Shaping a nanobody against an ABM domain-containing protein

A lone phenylalanine, set in a loop beside a glycine, marks a site on an ABM domain-containing protein from Entotheonella. Nearby lie helical surfaces where small alanines mix with acidic side chains. The binder is a nanobody, with three loops, CDR1 to CDR3, on a supporting framework. Every structure and binding verdict here comes from computation, with no experiment behind it.

Target: MAVRIIVTMDAVPGKRDALAEAFNAICPEVEQEPGCQQYEMHQSLAHPNRLVLLEKWDDEASLKVHQERMSERRANGFNADDYRAERWVERFVD

Starting nanobody: QVQLQESGGGLVQAGGSLRLSCAASGNTSRLYIMGWYRQAPGKEREFVAAIFKSGSTNYADSVKGRFTISRDNAKNTVYLQMNSLKPEDTAVYYCASNYGFYWGQGTQVTVSS

Modelled complex:
């Protein structure tokens, strides 16, 4: 069953461009991962400091593989936490 | 596909300098972040420095003030200027891009006391 994930983030003041740049370095590669239907960063028009990551995965298994790859990216220096003040996640299974 | 090729490694006395280069070839339009990692014998690979397409940089604390990363986007080449080298900087240095999606083969840096 497909899994949709919506990750909403508010950047630390002054760090919105750094947060966006961190995700720009990975989004095109994640889009090529097995089972990735969508992995796109969006900016709120009304709240320029707010970014929304839209994810969709073929199933739980493909999402799990992605999460393992994200752990590797963090070990190699990917770090959104330094640039992000708030984060909330919504998960939908279809 | 992307290929990363390091060069510039070698032997140097403590206090000396070396400049590493990493040339990227292939489909290089997606190289959003490039960086250097190093691995000493018996240790885990560790982050050294990274540079984004924008020119923003990050450094490990152990190399701040001594190492400078730079990037020539027209040549798809990243450089690591290593100054004030110490024996503990001895390692194989790897170029990587996009947080380790692509890796070079490594170049040896040896710093003698």

Numbering runs sequentially along each chain, without an antibody scheme. Each round makes its swaps in the running best nanobody, initially the starting one, and is judged against it.

Round 1. In CDR2, the nanobody's Ser54 hydrogen-bonds to target Glu21, while Asn98 in CDR3 rests against target Glu29 and hydrogen-bonds to it. What do S54T and N98D do? Result: The pair is predicted to destabilize the complex, and no reliable pose emerges. Aspartate may be repelled by the acidic Glu29, though threonine's added methyl could also contribute.

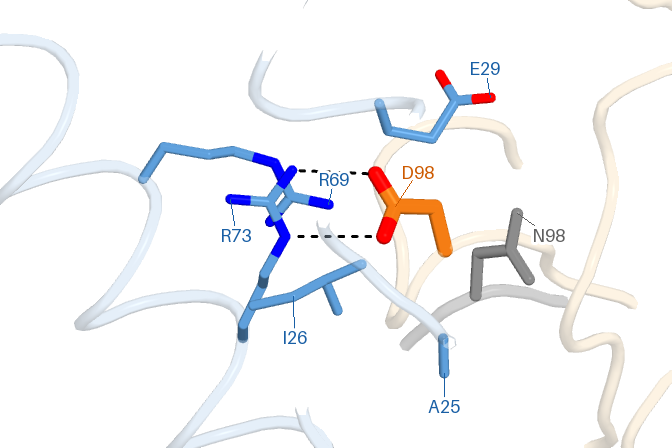
N98D near target Ala25, Ile26 and Glu29, with the old side chain gray, the new one orange and target residues blue. These views use one predicted model apiece and draw its polar contacts as dashes; a bond that most other predictions lack is treated as absent in the text.

Round 2. The nanobody's Tyr32, in CDR1, covers target Asn24, Ala25 and Pro28, and Phe52 in CDR2 leans on target Glu21. How do Y32N and F52L fare? Result: They are predicted to be deleterious, leaving the binding position uncertain. A short, polar asparagine probably cannot cover the helix as a ring does, but the swaps are not tested separately.

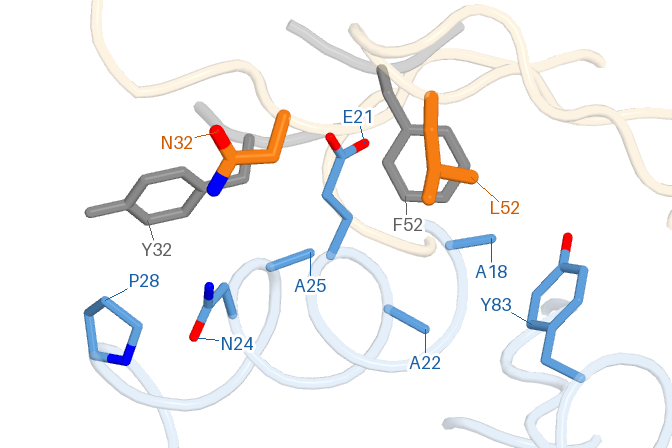
Y32N and F52L beside target Glu21, Asn24, Ala25 and Pro28.

Round 3. Tyr99 in CDR3 nestles among target Ala25, Ile26, Arg73, Asn76, Gly77 and Phe78, and its backbone hydrogen-bonds to Asn76. What if Y99F accompanies F52L, which replaces the ring against target Glu21? Result: This combination is predicted to destabilize the complex, with no dependable pose. Phenylalanine lacks only tyrosine's hydroxyl, which that backbone bond does not use, so the contacts leave the loss unexplained.

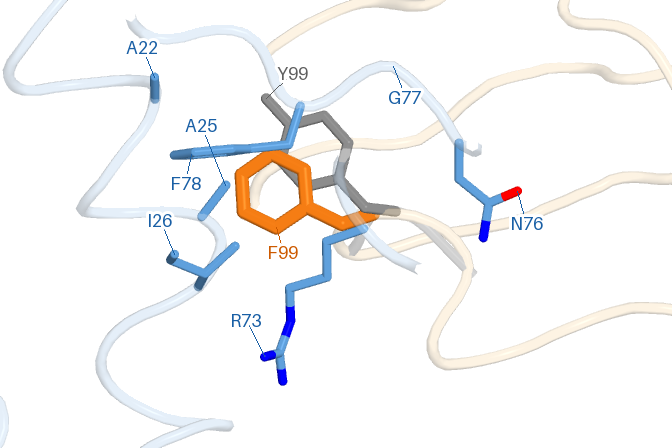
Y99F, overlaid on the earlier pose, among target Ile26, Asn76 and Phe78.

Round 4. Y32H puts a smaller ring where tyrosine covers target Asn24, Ala25 and Pro28, and Y99F again alters the residue beside target Phe78. What follows? Result: The swaps are predicted to be deleterious, and the model cannot place the nanobody with confidence. Y99F is shared with the previous round, which casts suspicion on it without clearing the histidine.

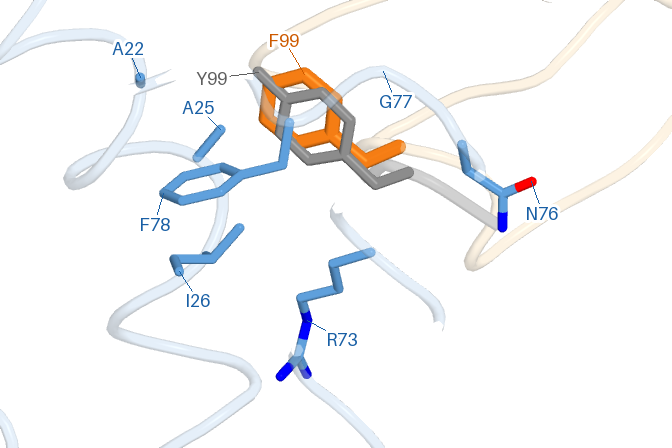
Y99F with target Ala25, Ile26, Gly77 and Phe78.

Round 5. The nanobody's Lys53 has no lasting contact, Tyr99 lies between target Ile26 and Phe78, and Phe101 rests on target Glu29. What comes of K53L, Y99A and F101L? Result: The trio is predicted to destabilize the complex severely, and no trustworthy pose appears. Alanine probably leaves empty much of the space the tyrosine fills, although the leucines may add to the cost.

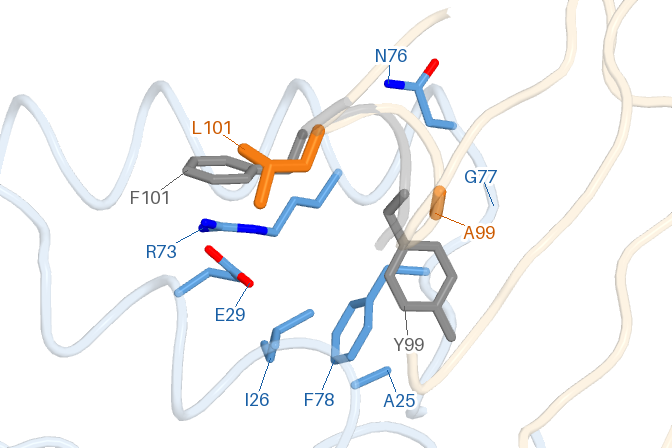
Y99A and F101L, overlaid on the earlier pose, near target Ile26, Glu29 and Phe78.

Round 6. Ser56 in CDR2 only grazes target Glu21, as Tyr102 in CDR3 does target Glu29. What is the effect of S56V and Y102K? Result: They are predicted to stabilize the complex, and both enter the running best. Val56 brushes target Ala18 and Tyr83, while Lys102 finds no steady partner. The nanobody's Phe52 gains packing on Ala18 and Tyr83, and its Ser54 backbone bonds to Glu21, although Tyr32 leaves Pro28 and Asn98 leaves Glu29. Valine may help CDR2 settle onto a nonpolar patch.

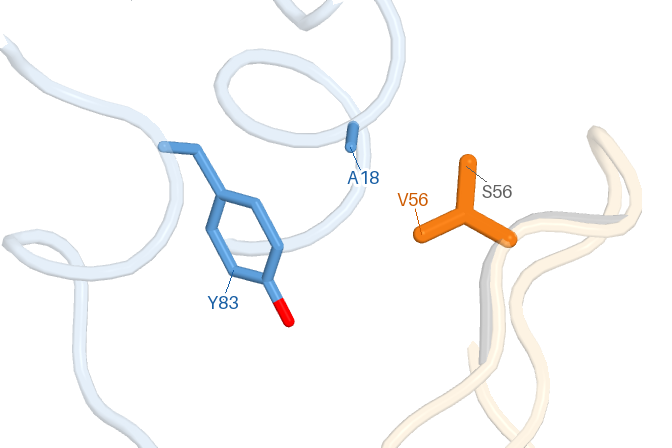
S56V by target Ala18 and Tyr83, with the old binder overlaid on the new pose.

Round 7. The nanobody's Ile33 sits on target Ala25, Asn58 skims target Asp82 and Tyr83, and Phe101 lies against target Glu29. Do I33W, N58I and F101S make a difference? Result: The set is predicted to be neutral, so the running best stands. Trp33 only skirts Ala25 and Asn76, Ile58 grazes Tyr83, and Phe52 loses Ala18. Ser101 hydrogen-bonds to Glu29, perhaps offsetting the lost packing.

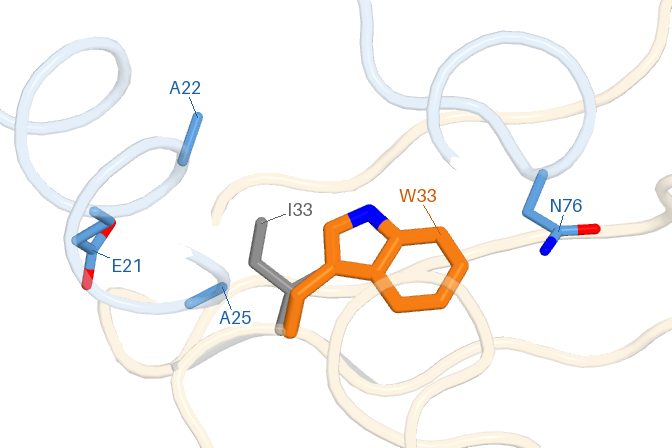
I33W near target Ala25 and Asn76.

Round 8. The nanobody's Asn98 now rests on target Ala25, while Tyr99 spans target Ala22, Ala25, Ile26, Asn76, Gly77 and Phe78. What happens with N98V and Y99W? Result: A strongly deleterious effect is predicted, with no convincing pose. Tryptophan may be too broad for the space between helix and loop, or the branched valine may distort CDR3.

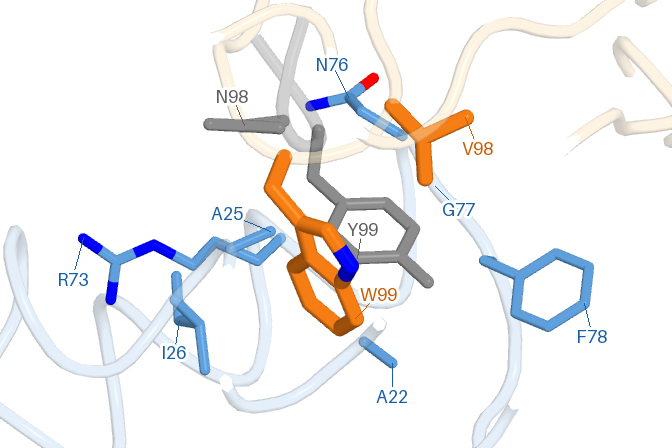
Y99W and N98V among target Ala25, Ile26 and Phe78.

Round 9. Ile33 touches target Ala25, and Phe52 covers target Ala18, Glu21 and Tyr83. Where do I33V and F52L lead? Result: The pair is predicted to be beneficial and is carried forward. Val33 keeps Ala25, and Leu52 keeps Ala18 and Tyr83. Target Glu21 now meets the nanobody's Tyr32 and bonds to its Lys53 backbone, while framework Phe47 reaches target Gly77 and Arg30 slips off target Pro28. Smaller side chains may allow a closer fit. F52L also appears in rounds 2 and 3, so its partners or the surrounding sequence evidently matter.

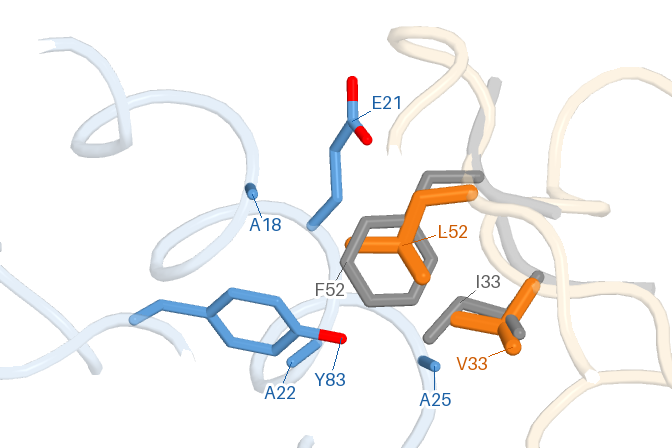
F52L and I33V facing target Ala18, Glu21, Ala25 and Tyr83.

Round 10. The nanobody's Leu31 has no steady contact, its Lys53 backbone bonds to target Glu21, and Asn58 now hydrogen-bonds to target Tyr83. What do L31I, K53R and N58D bring? Result: Together they are predicted to stabilize the complex, and all join the running best. Ile31 stays uninvolved, Arg53 adds packing on Glu21, and Asp58 bonds to target Asn79 as well as Tyr83. Phe47 gains target Asn76 as Tyr99 lets go of it. The added contacts plausibly outweigh placing Asp58 near the like charge of target Asp82.

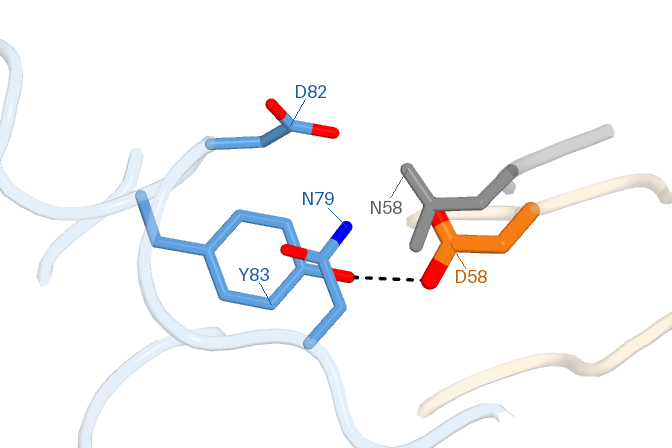
N58D beside target Asn79, Asp82 and Tyr83.

Round 11. Leu52 lies on target Ala18 and Tyr83, Tyr99 bridges the target's Ile26 and Phe78, and Lys102 has no regular partner. How do L52F, Y99F and K102Y play out? Result: They are predicted to destabilize the complex greatly. The pose shifts: Phe99 moves from Ala25, Ile26 and Gly77 toward Ala80 and Tyr83, and framework Tyr37 trades target Asn76 for Asn79. Phe52 regains Glu21, Tyr102 bonds to Glu29, and Asp58 forms a salt bridge with target Lys15, but these gains apparently cannot make up for the displacement.

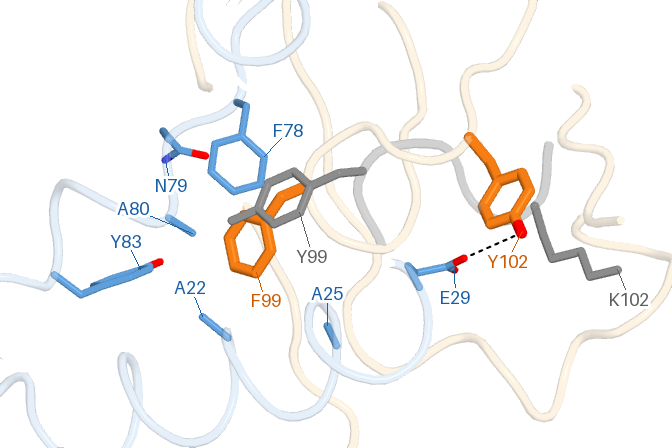
Y99F and K102Y with target Glu29, Phe78, Ala80 and Tyr83.

Round 12. The nanobody's Arg30 grazes target Pro28, Arg53 holds target Glu21, and Asn98 touches target Ala25. What about R30K, R53K and N98T? Result: These conservative swaps are predicted to be highly deleterious. Lys30 brushes target Gln32, Lys53 loses hold of Glu21, and Thr98 lies on Glu29; Tyr99 gives up Ala22 and regains Asn76. Lysine at 53 bonds to Glu21 in round 9, so the loss may reflect the combination more than lysine itself.

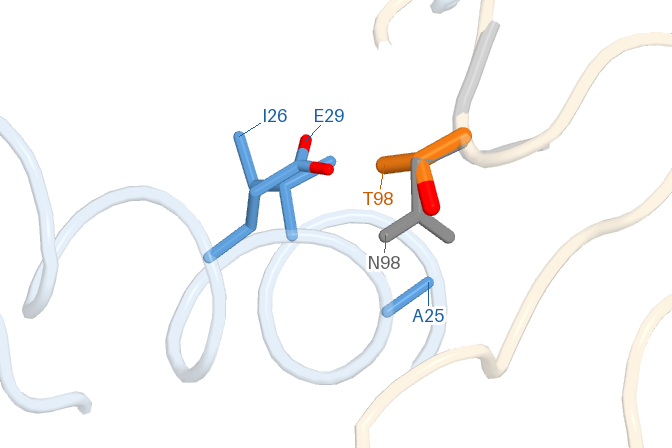
N98T near target Ala25 and Glu29, with the old binder overlaid on the new pose.

Round 13. Tyr32 covers target Glu21, Asn24 and Ala25, while Leu52 and Val56 share target Ala18 and Tyr83. What do Y32N, L52I and V56I yield? Result: The prediction is that they sharply destabilize the complex, and no pose can be trusted. Losing the ring is a likely cause, though the isoleucines may also fit their shared patch poorly.

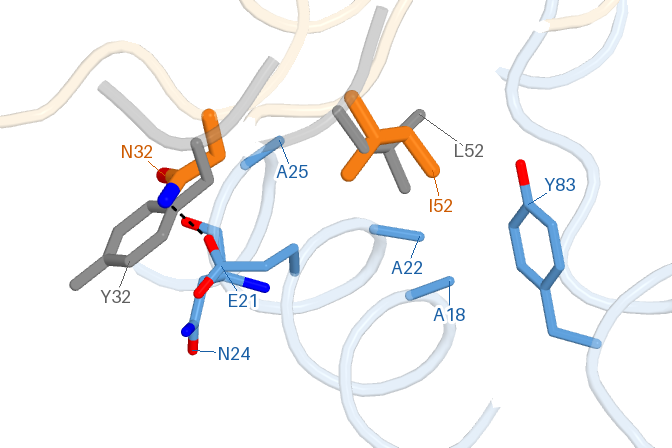
Y32N and L52I beside target Ala18, Glu21, Ala25 and Tyr83.

Round 14. Y32F alters the ring over target Glu21, Asn24 and Ala25, R53G removes the side chain against Glu21, and N98D adds a charge by Ala25. How does the complex respond? Result: The change is predicted to be deleterious. Phe32 and Asp98 keep their predecessors' contacts, and Gly53 retains the backbone bond. Leu52 picks up Glu21, but arginine's packing is gone and Phe101 loses target Glu29. Removing a positive charge while adding a negative one probably suits this acidic helix poorly.

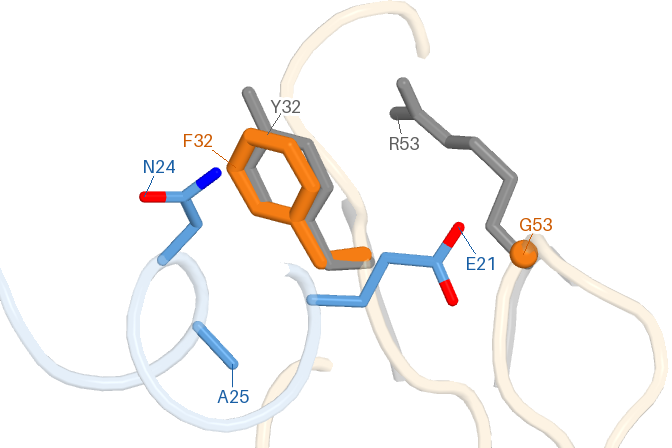
Y32F and R53G against target Glu21, Asn24 and Ala25.

Round 15. Val56 packs against target Ala18 and Tyr83, Tyr99 against the target's helix and Phe78 loop, and Phe101 against target Glu29. What is the verdict on V56F, Y99A and F101L? Result: A large destabilization of the complex is predicted, with the pose unresolved. As in round 5, the gap left by alanine is a plausible reason, and Phe56 might also crowd its neighbours.

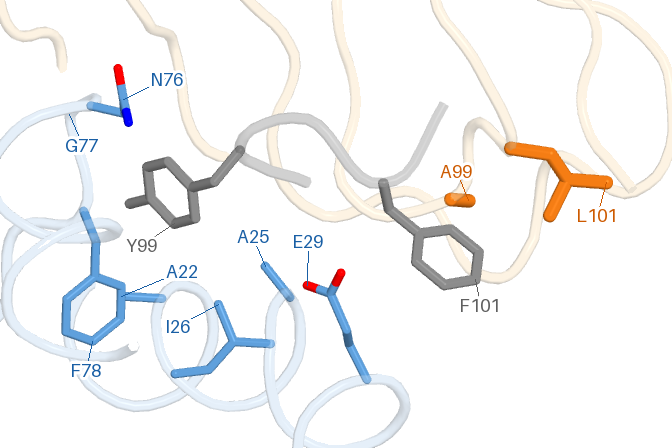
Y99A and F101L, overlaid on the earlier pose, with target Ala22, Glu29 and Phe78.

Round 16. Tyr32 lies along the helix at target Glu21, Asp58 bonds to target Asn79 and Tyr83, and Phe101 meets target Glu29. What becomes of Y32R, D58Y and F101H? Result: They are predicted to be very deleterious, and the nanobody has no well-defined placement. Arginine may replace a flat ring poorly despite the nearby acid, and tyrosine may be too long to reproduce aspartate's bonds.

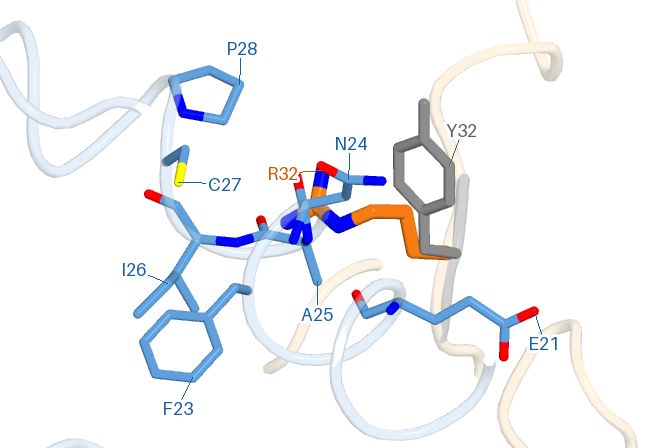
Y32R, overlaid on the earlier pose, near target Glu21, Asn24 and Ala25.

Round 17. Arg30 makes glancing contact with target Pro28, and Leu52 rests on target Ala18 and Tyr83. What do R30K and L52G change? Result: The pair is predicted to destabilize the complex heavily. Lys30 has no steady partner, Gly52 merely grazes Glu21, and the pose shifts, taking Tyr99 off target Ala22. Glycine probably leaves the nonpolar patch uncovered and makes CDR2 more flexible.

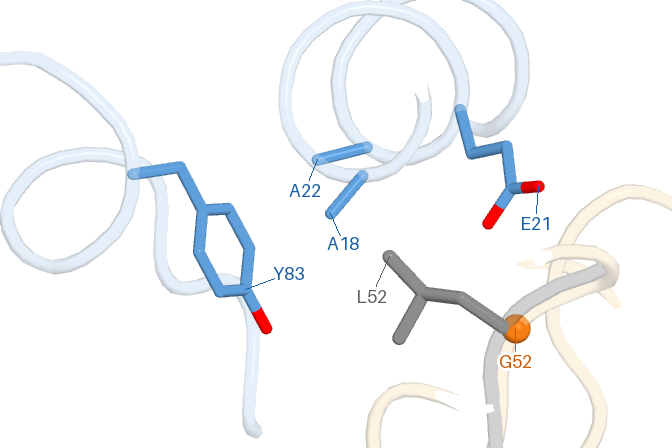
L52G opposite target Ala18, Glu21 and Tyr83.

Round 18. R30T replaces the residue skimming target Pro28, L52M the one on target Ala18 and Tyr83, and R53I the one holding target Glu21. How do they combine? Result: Their effect is predicted to be strongly deleterious. Thr30 makes no lasting contact, Met52 spreads onto Glu21 and Ala22, and Ile53 touches Glu21 without the backbone bond. Tyr99 regains target Asn76, but Val33 loses Ala25, Phe47 loses Asn76, and Asp58 loses Asn79. The longer methionine may unsettle the fit, as may the missing charge at 53.

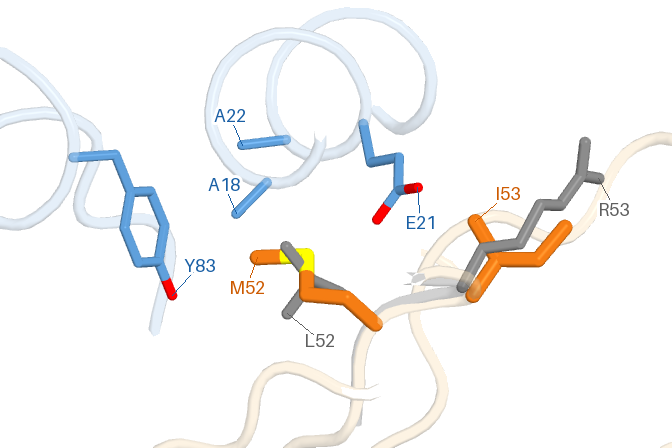
L52M and R53I with target Ala18, Glu21, Ala22 and Tyr83.

Round 19. Tyr32 covers target Glu21, Asn24 and Ala25, and Asp58 bonds to target Asn79 and Tyr83. What follows from Y32N and D58S? Result: The swaps are predicted to destabilize the complex by a wide margin. Asn32 keeps Asn24 and Ala25 but misses Glu21, and Ser58 makes no stable contact. Phe47 leaves target Asn76, while Tyr99 regains it and loses Ile26. Both replacements seem too short to do the original jobs.

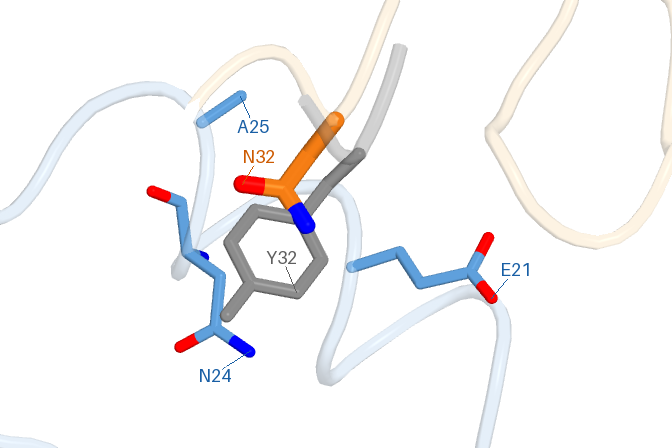
Y32N beside target Glu21, Asn24 and Ala25.

The overall best is the round 10 design, carrying L31I, I33V, F52L, K53R, S56V, N58D and Y102K. It is predicted to bind far better than the start, and its interface is modelled with confidence.

Final nanobody: QVQLQESGGGLVQAGGSLRLSCAASGNTSRIYVMGWYRQAPGKEREFVAAILRSGVTDYADSVKGRFTISRDNAKNTVYLQMNSLKPEDTAVYYCASNYGFKWGQGTQVTVSS

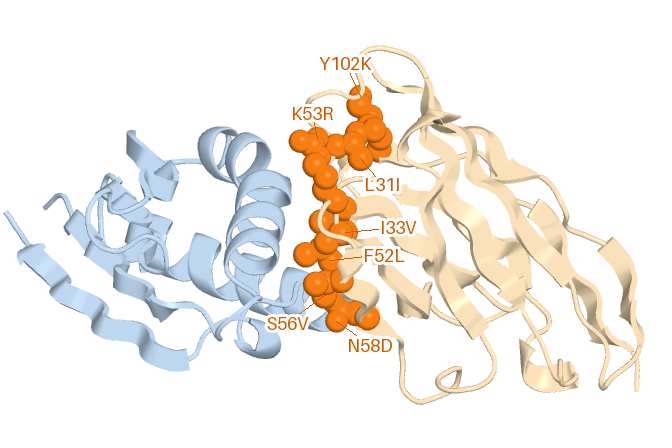
The whole final complex, with the target pale blue, the binder pale orange and side chains that differ from the start as orange spheres.

What does this target want from a binder? Since swaps always come in groups, each preference is an inference. The predictions favor tyrosine at nanobody position 99, between the target's Ala22 to Ile26 stretch and its Gly77 and Phe78, and another at 32, covering Glu21, Asn24 and Ala25. Compact nonpolar side chains suit the target's alanines: Val33 on Ala25, and Leu52 with Val56 on Ala18 and Tyr83.

Around this core, the predictions favor Arg53 and Ser54 bonding to target Glu21, and Asp58 bonding to target Asn79 and Tyr83. Framework Tyr37 and Phe47 hold the target's Asn76 and Gly77, while Asn98 rests on Ala25. Phe101 covers Glu29, though serine appears tolerable there. The nanobody's Ile31 and Lys102 make no steady contacts and may simply be passengers.

The predictions argue against replacing either Tyr32 or Tyr99, even with phenylalanine, against stripping the side chain from position 52, and against adding an acid at 98 beside the target's acidic helix. They also discourage chasing new contacts at the cost of the pose that holds these together.